# Minibinder variants against a Thermoprotei VapC ribonuclease

Target, a VapC toxin family PIN domain ribonuclease from Thermoprotei: MSKLLFDASSLIYALKLKKIDLLYGSYVQQLTIYEALNAIWKETYLTKTLNPEETNKIIDVIKDILEYVTILTISTKETRIFEKAIELGITVYDASYIVLAEENNLTLVTEDNKLKEKAEKIVKTKTIKDLVKTS

Starting minibinder, 66 residues: NNAIRRKMSLLELIANPSLTDEELVGFIKERLLRSPSARAMPEAELDRKARRLLRRFKSFASVFSN

This is the structural model for those sequences.
């Protein structure tokens, strides 16, 4: 089967749905980790939809899962990422997911509709719902 | 029914009171082995990490609860 590259939106949604099985043997990039931690920080500090004990449990699960994923780097791909961002009118952050997925023959998994719309013209792109809705 | 069981995640399996911890550790190991890093581990290390994950997942089960 296709190997999966998750962005922060899809990583967090997989955790919220308790579908963490999807993450083992998959791919992320370092940006994904920062974005996911920041999203959890917002829910703890800003919206207070998570308390600190819940936050610690989520972070512990993320740390354990990350031991079993491949964390991609953008090294050597900076020019391609910048050019893709300009071409598609998106951020370099979003373009990095498209370039990494393309160059590593990965399916991009995202819950971000704007990214999905731009990415699906170039790489296989799915949501968590698409992954759970098999056959 | 069969369709529901085919779609059960690890956390859904952990909630099943008829499954023993040893059976759950087995299911966790199957998931971990999708990763090259787990396939490279000595069995004793894989076992320790799977048991740690079982504890983490039991603790995590209450997060995002209704």

The site was mostly helical. It combined nonpolar target residues (L15, I20, I58, V61) bordered by lysines, an acidic stretch (D60, D64, E67), and a patch formed by D21, Y24 and Y68. The binder met it with helices 2 to 5, their connecting loops and its C-terminal tail.

All structures and binding outcomes here were computed, and none was tested by experiment. Each round mutated the best design so far. Mutated residues belong to the binder, and the residues they touched belong to the target.

## Round 1: R56→H

R56, in helix 5, formed salt bridges with target D60 and D64. As far as predicted binding went, R56→H was beneficial, and it was carried forward. Histidine lay against both aspartates and hydrogen-bonded to D64. A compact polar ring may have fitted this acidic spot better than a long, flexible cation.

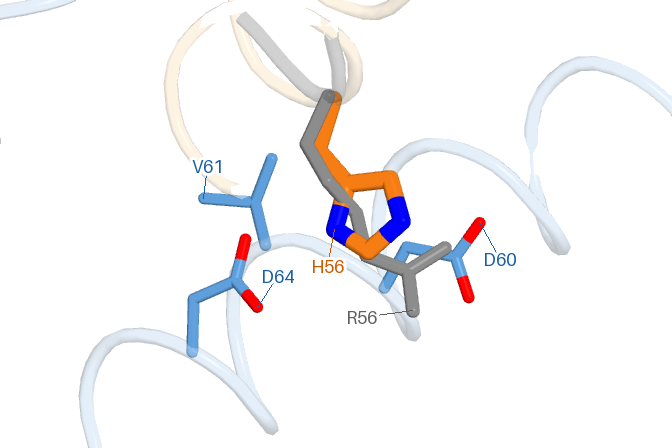
R56→H beside target D60, V61 and D64, with the old side chain gray, the new one orange and target residues blue. The close-ups each come from a single predicted structure, whose polar contacts are dashed; the text counts only contacts that most of the models share.

## Round 2: M41→Y + F64→Y

Loop residue M41 touched target Y68, while F64 in the tail lay against L15, K16, L50 and I58. The computed outcome was a wash, and the best design so far stood. Both tyrosines kept those contacts, and binder Y41 added a hydrogen bond to target E67 without evident net benefit.

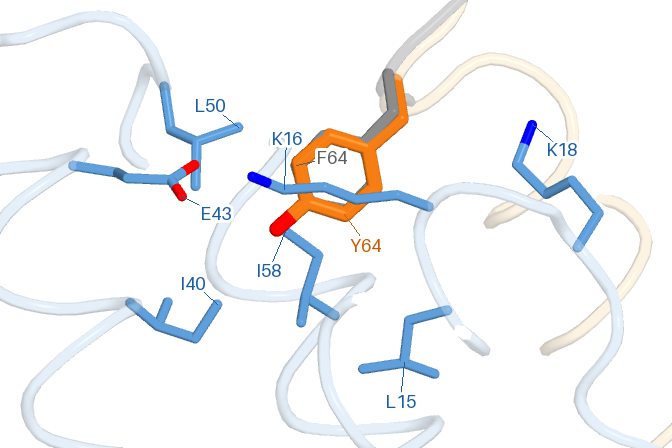
F64→Y among target residues including L15, K16, L50 and I58.

## Round 3: F60→N

F60, in helix 5, sat among target L15, K18, I58 and V61. For the F60→N variant, predicted affinity fell sharply, and the mutation was dropped. No reliable bound arrangement emerged. A small polar amide probably could not replace the ring's cover of this largely nonpolar surface.

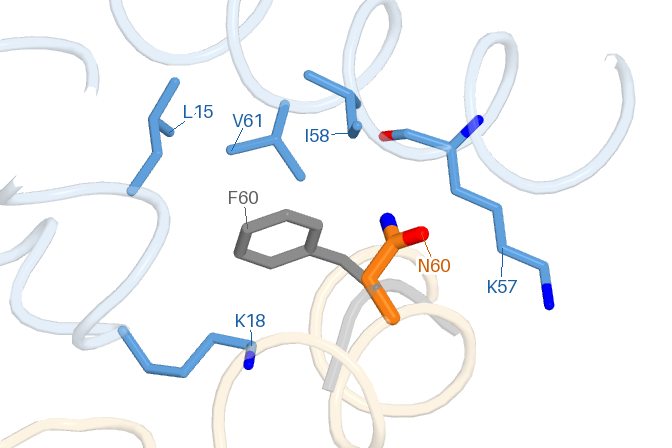
F60→N laid onto the earlier design's pose, near target L15, K18, I58 and V61.

## Round 4: K49→W

K49, in helix 5, made a salt bridge with target E67. K49→W was predicted to be detrimental relative to the best design so far and was not kept. Tryptophan hydrogen-bonded to E67 and leaned on E67 and Y68, but this apparently did not repay the lost charge pair. Binder R34 also lost its hydrogen bond to target D21.

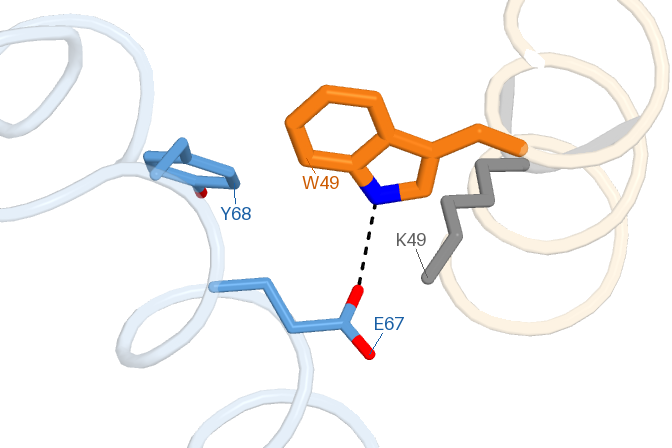
K49→W beside target E67 and Y68.

## Round 5: S37→R + S65→F

S37, in helix 4, hydrogen-bonded to the backbone of target E67, while S65 in the tail had no lasting partner. The variant was expected to bind more tightly than the best design so far, and both mutations were kept. R37 preserved the hydrogen bond and also lay along E67, and F65 reached target K16, I40 and I58. Added burial plausibly helped, though this round could not apportion the credit.

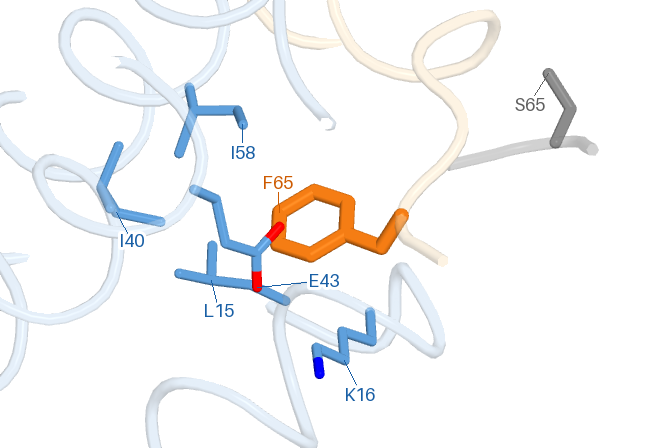
S65→F near target K16, I40 and I58, with the old binder laid onto the new pose.

## Round 6: L32→V + N66→T

L32, in helix 3, rested on target Y24 and Y68, and the terminal N66 only grazed K16 and T49. Modelled binding was greatly diminished by the pair, which was discarded. V32 still touched both tyrosines, and T66 made a backbone hydrogen bond to K16, but binder R31 and R34 lost contacts with target D21. Valine, shorter and less suited to helices, may have unsettled helix 3, although it was not tested alone.

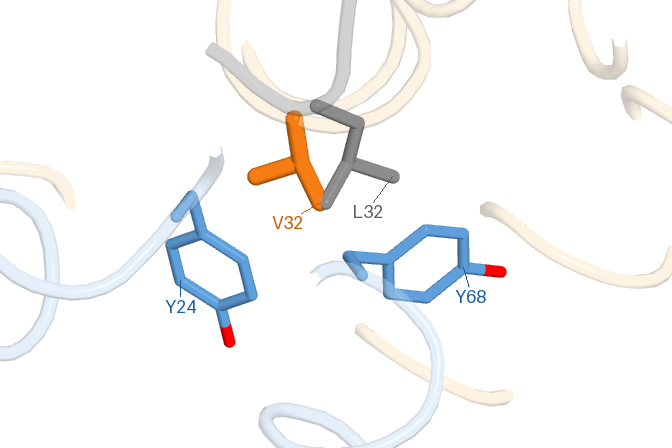
L32→V beside target Y24 and Y68.

## Round 7: H56→F

H56 touched target D60 and D64 and hydrogen-bonded to the latter. For predicted binding, H56→F was strongly detrimental, so histidine stayed. The variant could not be placed on the target with confidence. Phenylalanine offers carboxylates no hydrogen-bond donor, suggesting that a ring alone was not enough here.

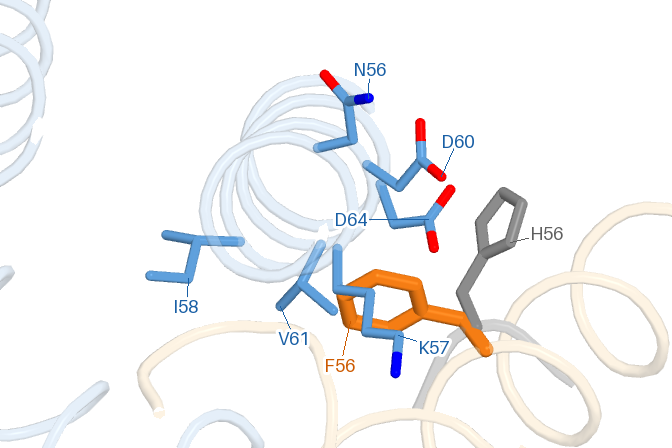
H56→F laid onto the earlier design's pose, near target D60, V61 and D64.

## Round 8: K49→Y + V63→L

K49 paired with target E67. V63, in the tail, touched E54, K57 and I58 and made a backbone hydrogen bond to K18. Against the best design so far, the computed outcome was a large loss, and neither mutation was kept. The complex was too uncertain for contacts to explain it. Losing the charge pair or crowding the tail could each have contributed.

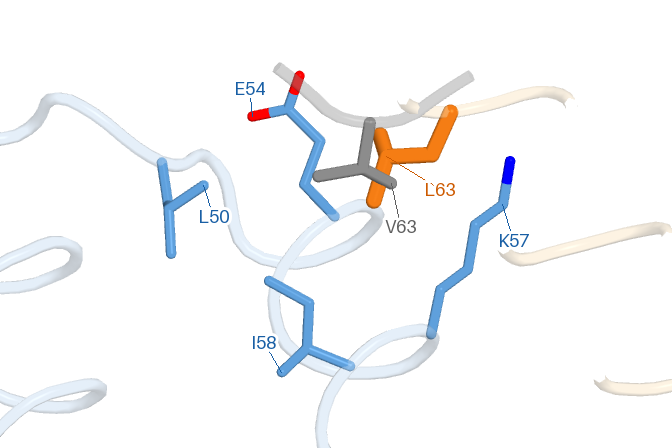
V63→L near target L50, E54, K57 and I58.

## Round 9: H56→R

H56, lying against target D60 and D64, was returned to the starting arginine. Predicted affinity fell, and histidine was retained. Arginine restored salt bridges to both aspartates, while binder L53 lost contact with target Y24 and binder F57 with target K18. Accommodating the longer side chain may have cost packing nearby, and the ranking agreed with round 1.

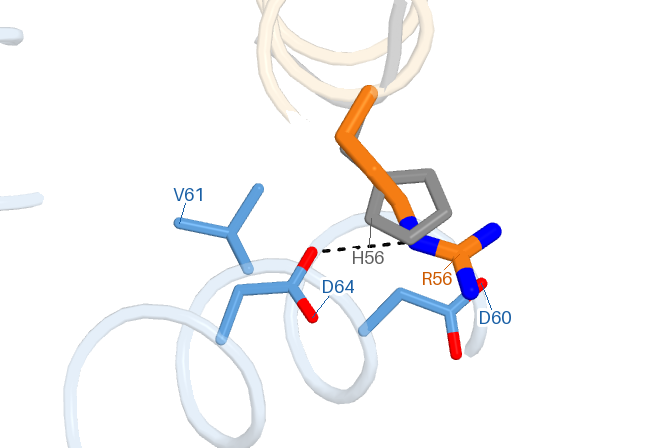
H56→R beside target D60, V61 and D64.

## Round 10: L11→W + R37→N

L11, in helix 2, touched target K18, and R37 lay along E67 while bonding to its backbone. The pair was predicted to be detrimental and was set aside. W11 found no partner beyond K18, and N37 kept the hydrogen bond but lost the packing. Either unproductive bulk or shorter reach might have been responsible.

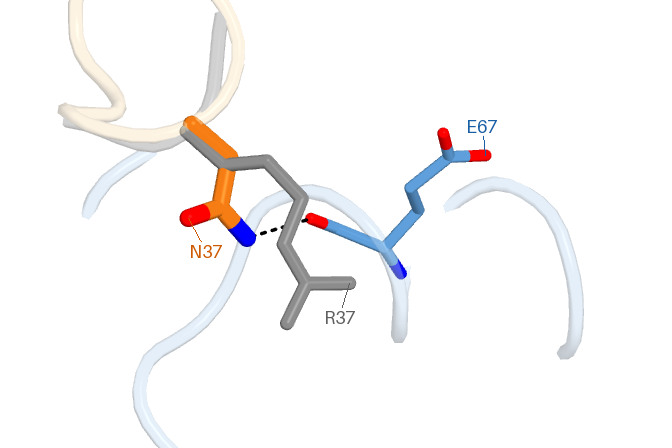
R37→N beside target E67.

## Round 11: F65→Q

F65 rested against target K16, I40 and I58. The F65→Q variant was expected to bind less tightly than the best design so far, so phenylalanine remained. Glutamine held no stable contact, like the original serine. This single mutation supported a role for the nonpolar ring in anchoring the tail.

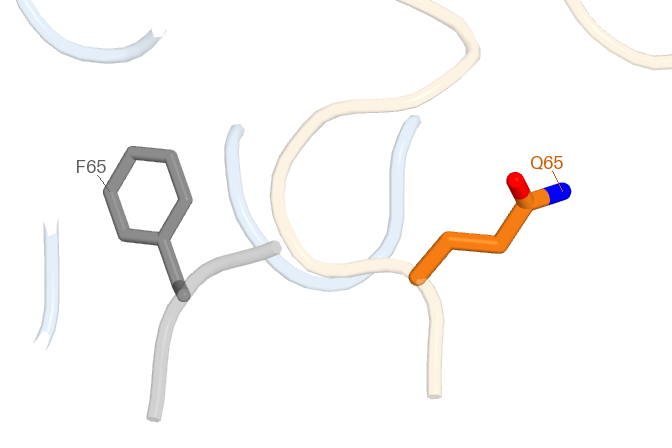
F65→Q with the old binder laid onto the new pose and no target residue close enough to draw.

## Round 12: F60→Q

Here F60, seated among target L15, K18, I58 and V61, became glutamine. Predicted binding was severely diminished, and the mutation was rejected. As with asparagine, no trustworthy complex resulted. The longer amide brought no rescue, pointing to a need for hydrophobic bulk.

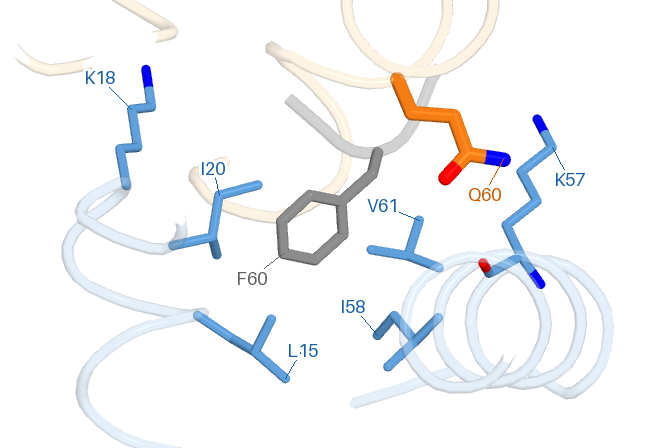
F60→Q among target residues including L15, K18, I58 and V61.

## Round 13: R34→W + S35→N

R34, in helix 3, hydrogen-bonded to the backbone of target D21, and the adjacent loop residue S35 touched Y68. In terms of modelled binding, the pair was highly detrimental and was dropped. N35 bonded to the backbone of Y68, but W34 found no steady partner. Losing arginine's hold on D21 was a plausible cause, though not an isolated one.

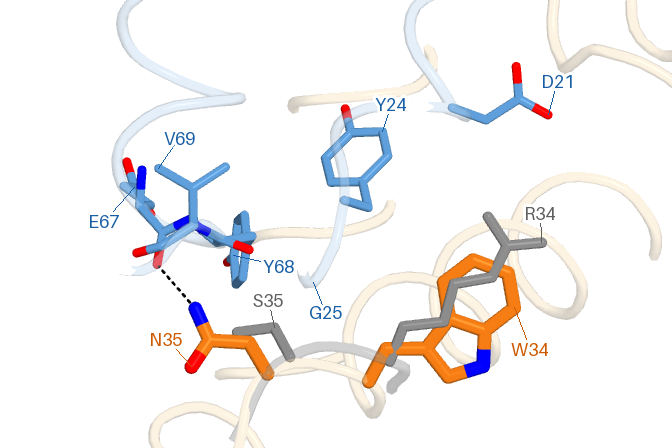
R34→W + S35→N near target D21, Y24, E67 and Y68.

## Round 14: F57→L + S59→A

In helix 5, F57 touched target K18 and I20, and S59 touched target K57. The predicted outcome was a gain, and both mutations were carried forward. L57 lay against I20 and V61, A59 kept the serine's contact, and binder E12 regained a salt bridge with target K19. Leucine may have fitted the aliphatic surface better, and alanine may have steadied the helix, but their effects were not separated.

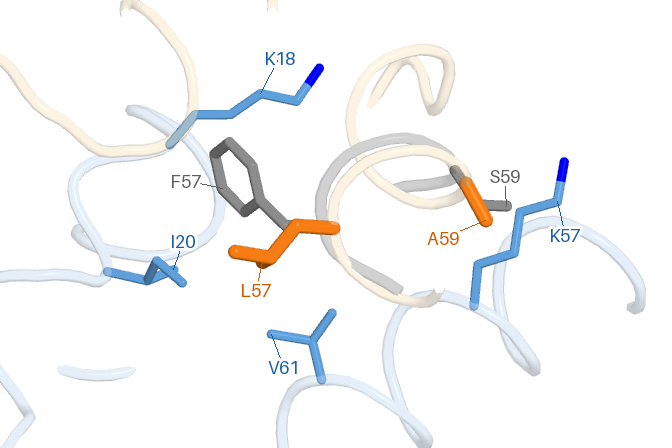
F57→L + S59→A near target K18, I20, K57 and V61.

## Round 15: L53→I

L53, in helix 5, contacted target Y24 and D64. For the L53→I variant, computed affinity rose, making it the best design so far. I53 touched only D64, while binder R37 regained a hydrogen bond to the backbone of target E67. The local contacts did not explain the improvement.

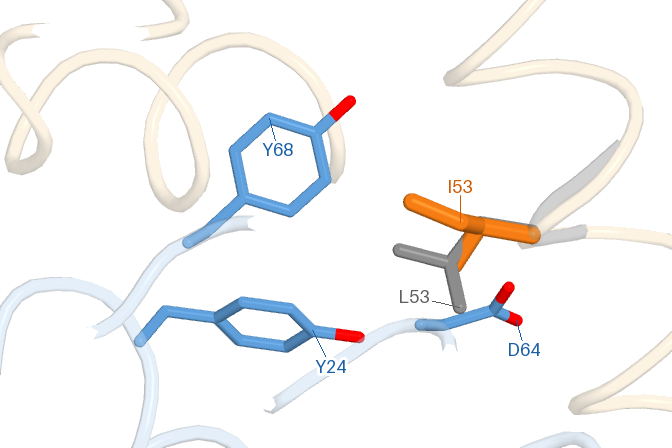
L53→I near target Y24, D64 and Y68.

## Round 16: L11→F + L57→H

L11 lay against target K18 and I20, and L57 against I20 and V61. Relative to the best design so far, the pair was predicted to harm binding, and both leucines stayed. F11 kept the same partners, whereas H57 lost V61. A polar ring may have suited that nonpolar patch poorly, though a cost from F11 could not be excluded.

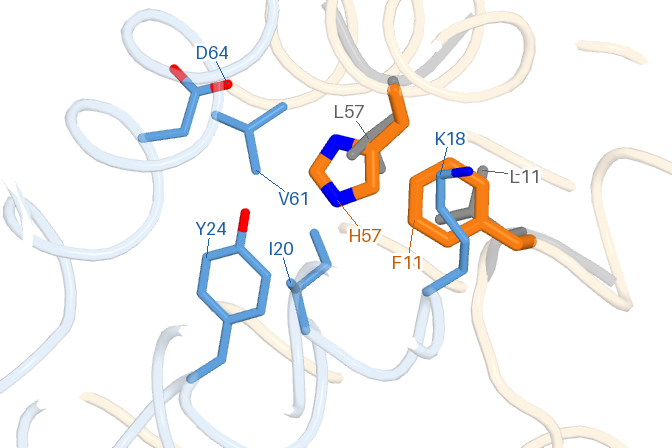
L11→F + L57→H near target K18, I20 and V61.

## Round 17: L10→V

L10, in helix 2, touched target D21 and made a backbone hydrogen bond to it. The L10→V variant was expected to bind about as well as the best design so far, which was left unchanged. Valine preserved both interactions, perhaps because a backbone bond depends little on side-chain length.

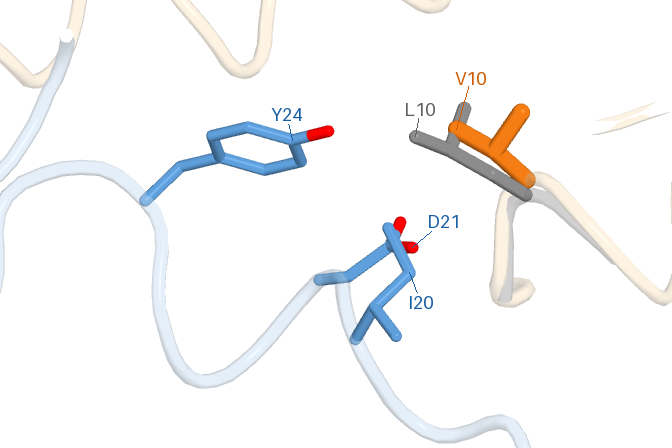
L10→V near target I20, D21 and Y24.

## Round 18: L32→V + K49→I

L32 rested on target Y24 and Y68, and K49 formed its salt bridge with E67. Modelled binding was much diminished by these mutations, and neither was kept. I49 merely brushed Y68. V32 retained both tyrosines, but binder R34 lost its bond to target D21, as in round 6. Both the missing charge and a disturbed helix 3 may have mattered.

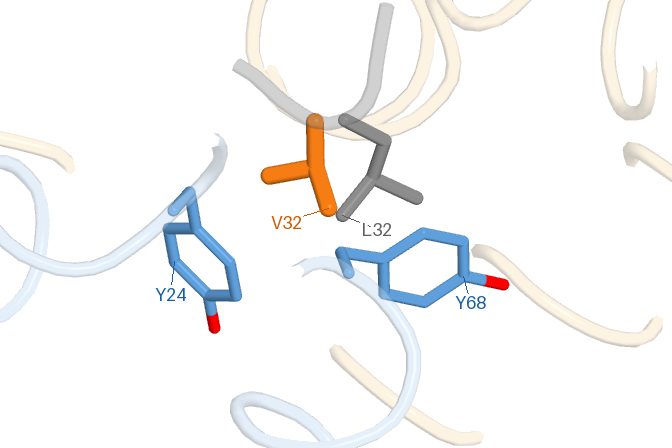
L32→V next to target Y24 and Y68.

## The best design

The best design overall came from round 15 and carried S37→R + L53→I + R56→H + F57→L + S59→A + S65→F. It ranked far above the start, with a confidently predicted interface.

Final sequence: NNAIRRKMSLLELIANPSLTDEELVGFIKERLLRSPRARAMPEAELDRKARRILRHLKAFASVFFN

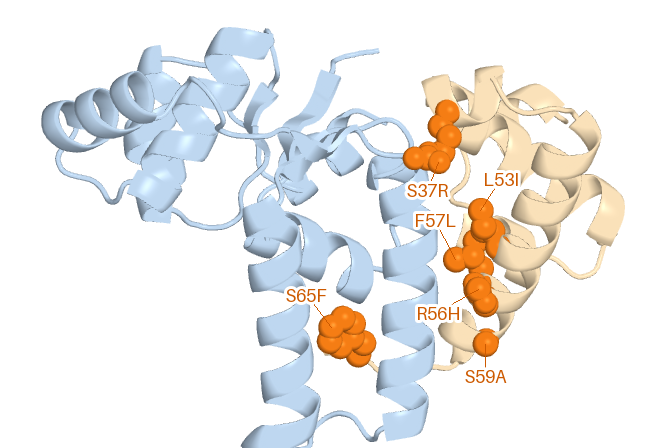
The final complex, with the target pale blue, the binder pale orange and side chains that differ from the start as orange spheres.

## What this target wants from a binder

The predictions favored a hydrophobic anchor built from helix 5 and the tail. Binder F60 covered target L15, I58 and V61, and binder F65 finally lay among target I12, L15, K16, E43, L50 and I58. Polar amides were disfavored at both positions, especially 60. Nearby in the binder, the preferred choices were isoleucine at 53 and leucine at 57 together with alanine at 59.

Along the acidic stretch, the predictions favored specific polar partners. Facing target D60 and D64, binder H56 ranked above arginine and far above phenylalanine. Target E67 was best served by binder K49 and R37, and every variant lacking that lysine ranked lower.

In helix 3, the favored designs kept L32 on the target's tyrosines and R34 bonded to the backbone of target D21, although this evidence came from paired mutations. Binder position 10 tolerated valine. Extra aromatic bulk was no general remedy: variants that placed it at binder positions 11, 34 or 49 were all predicted to bind less well.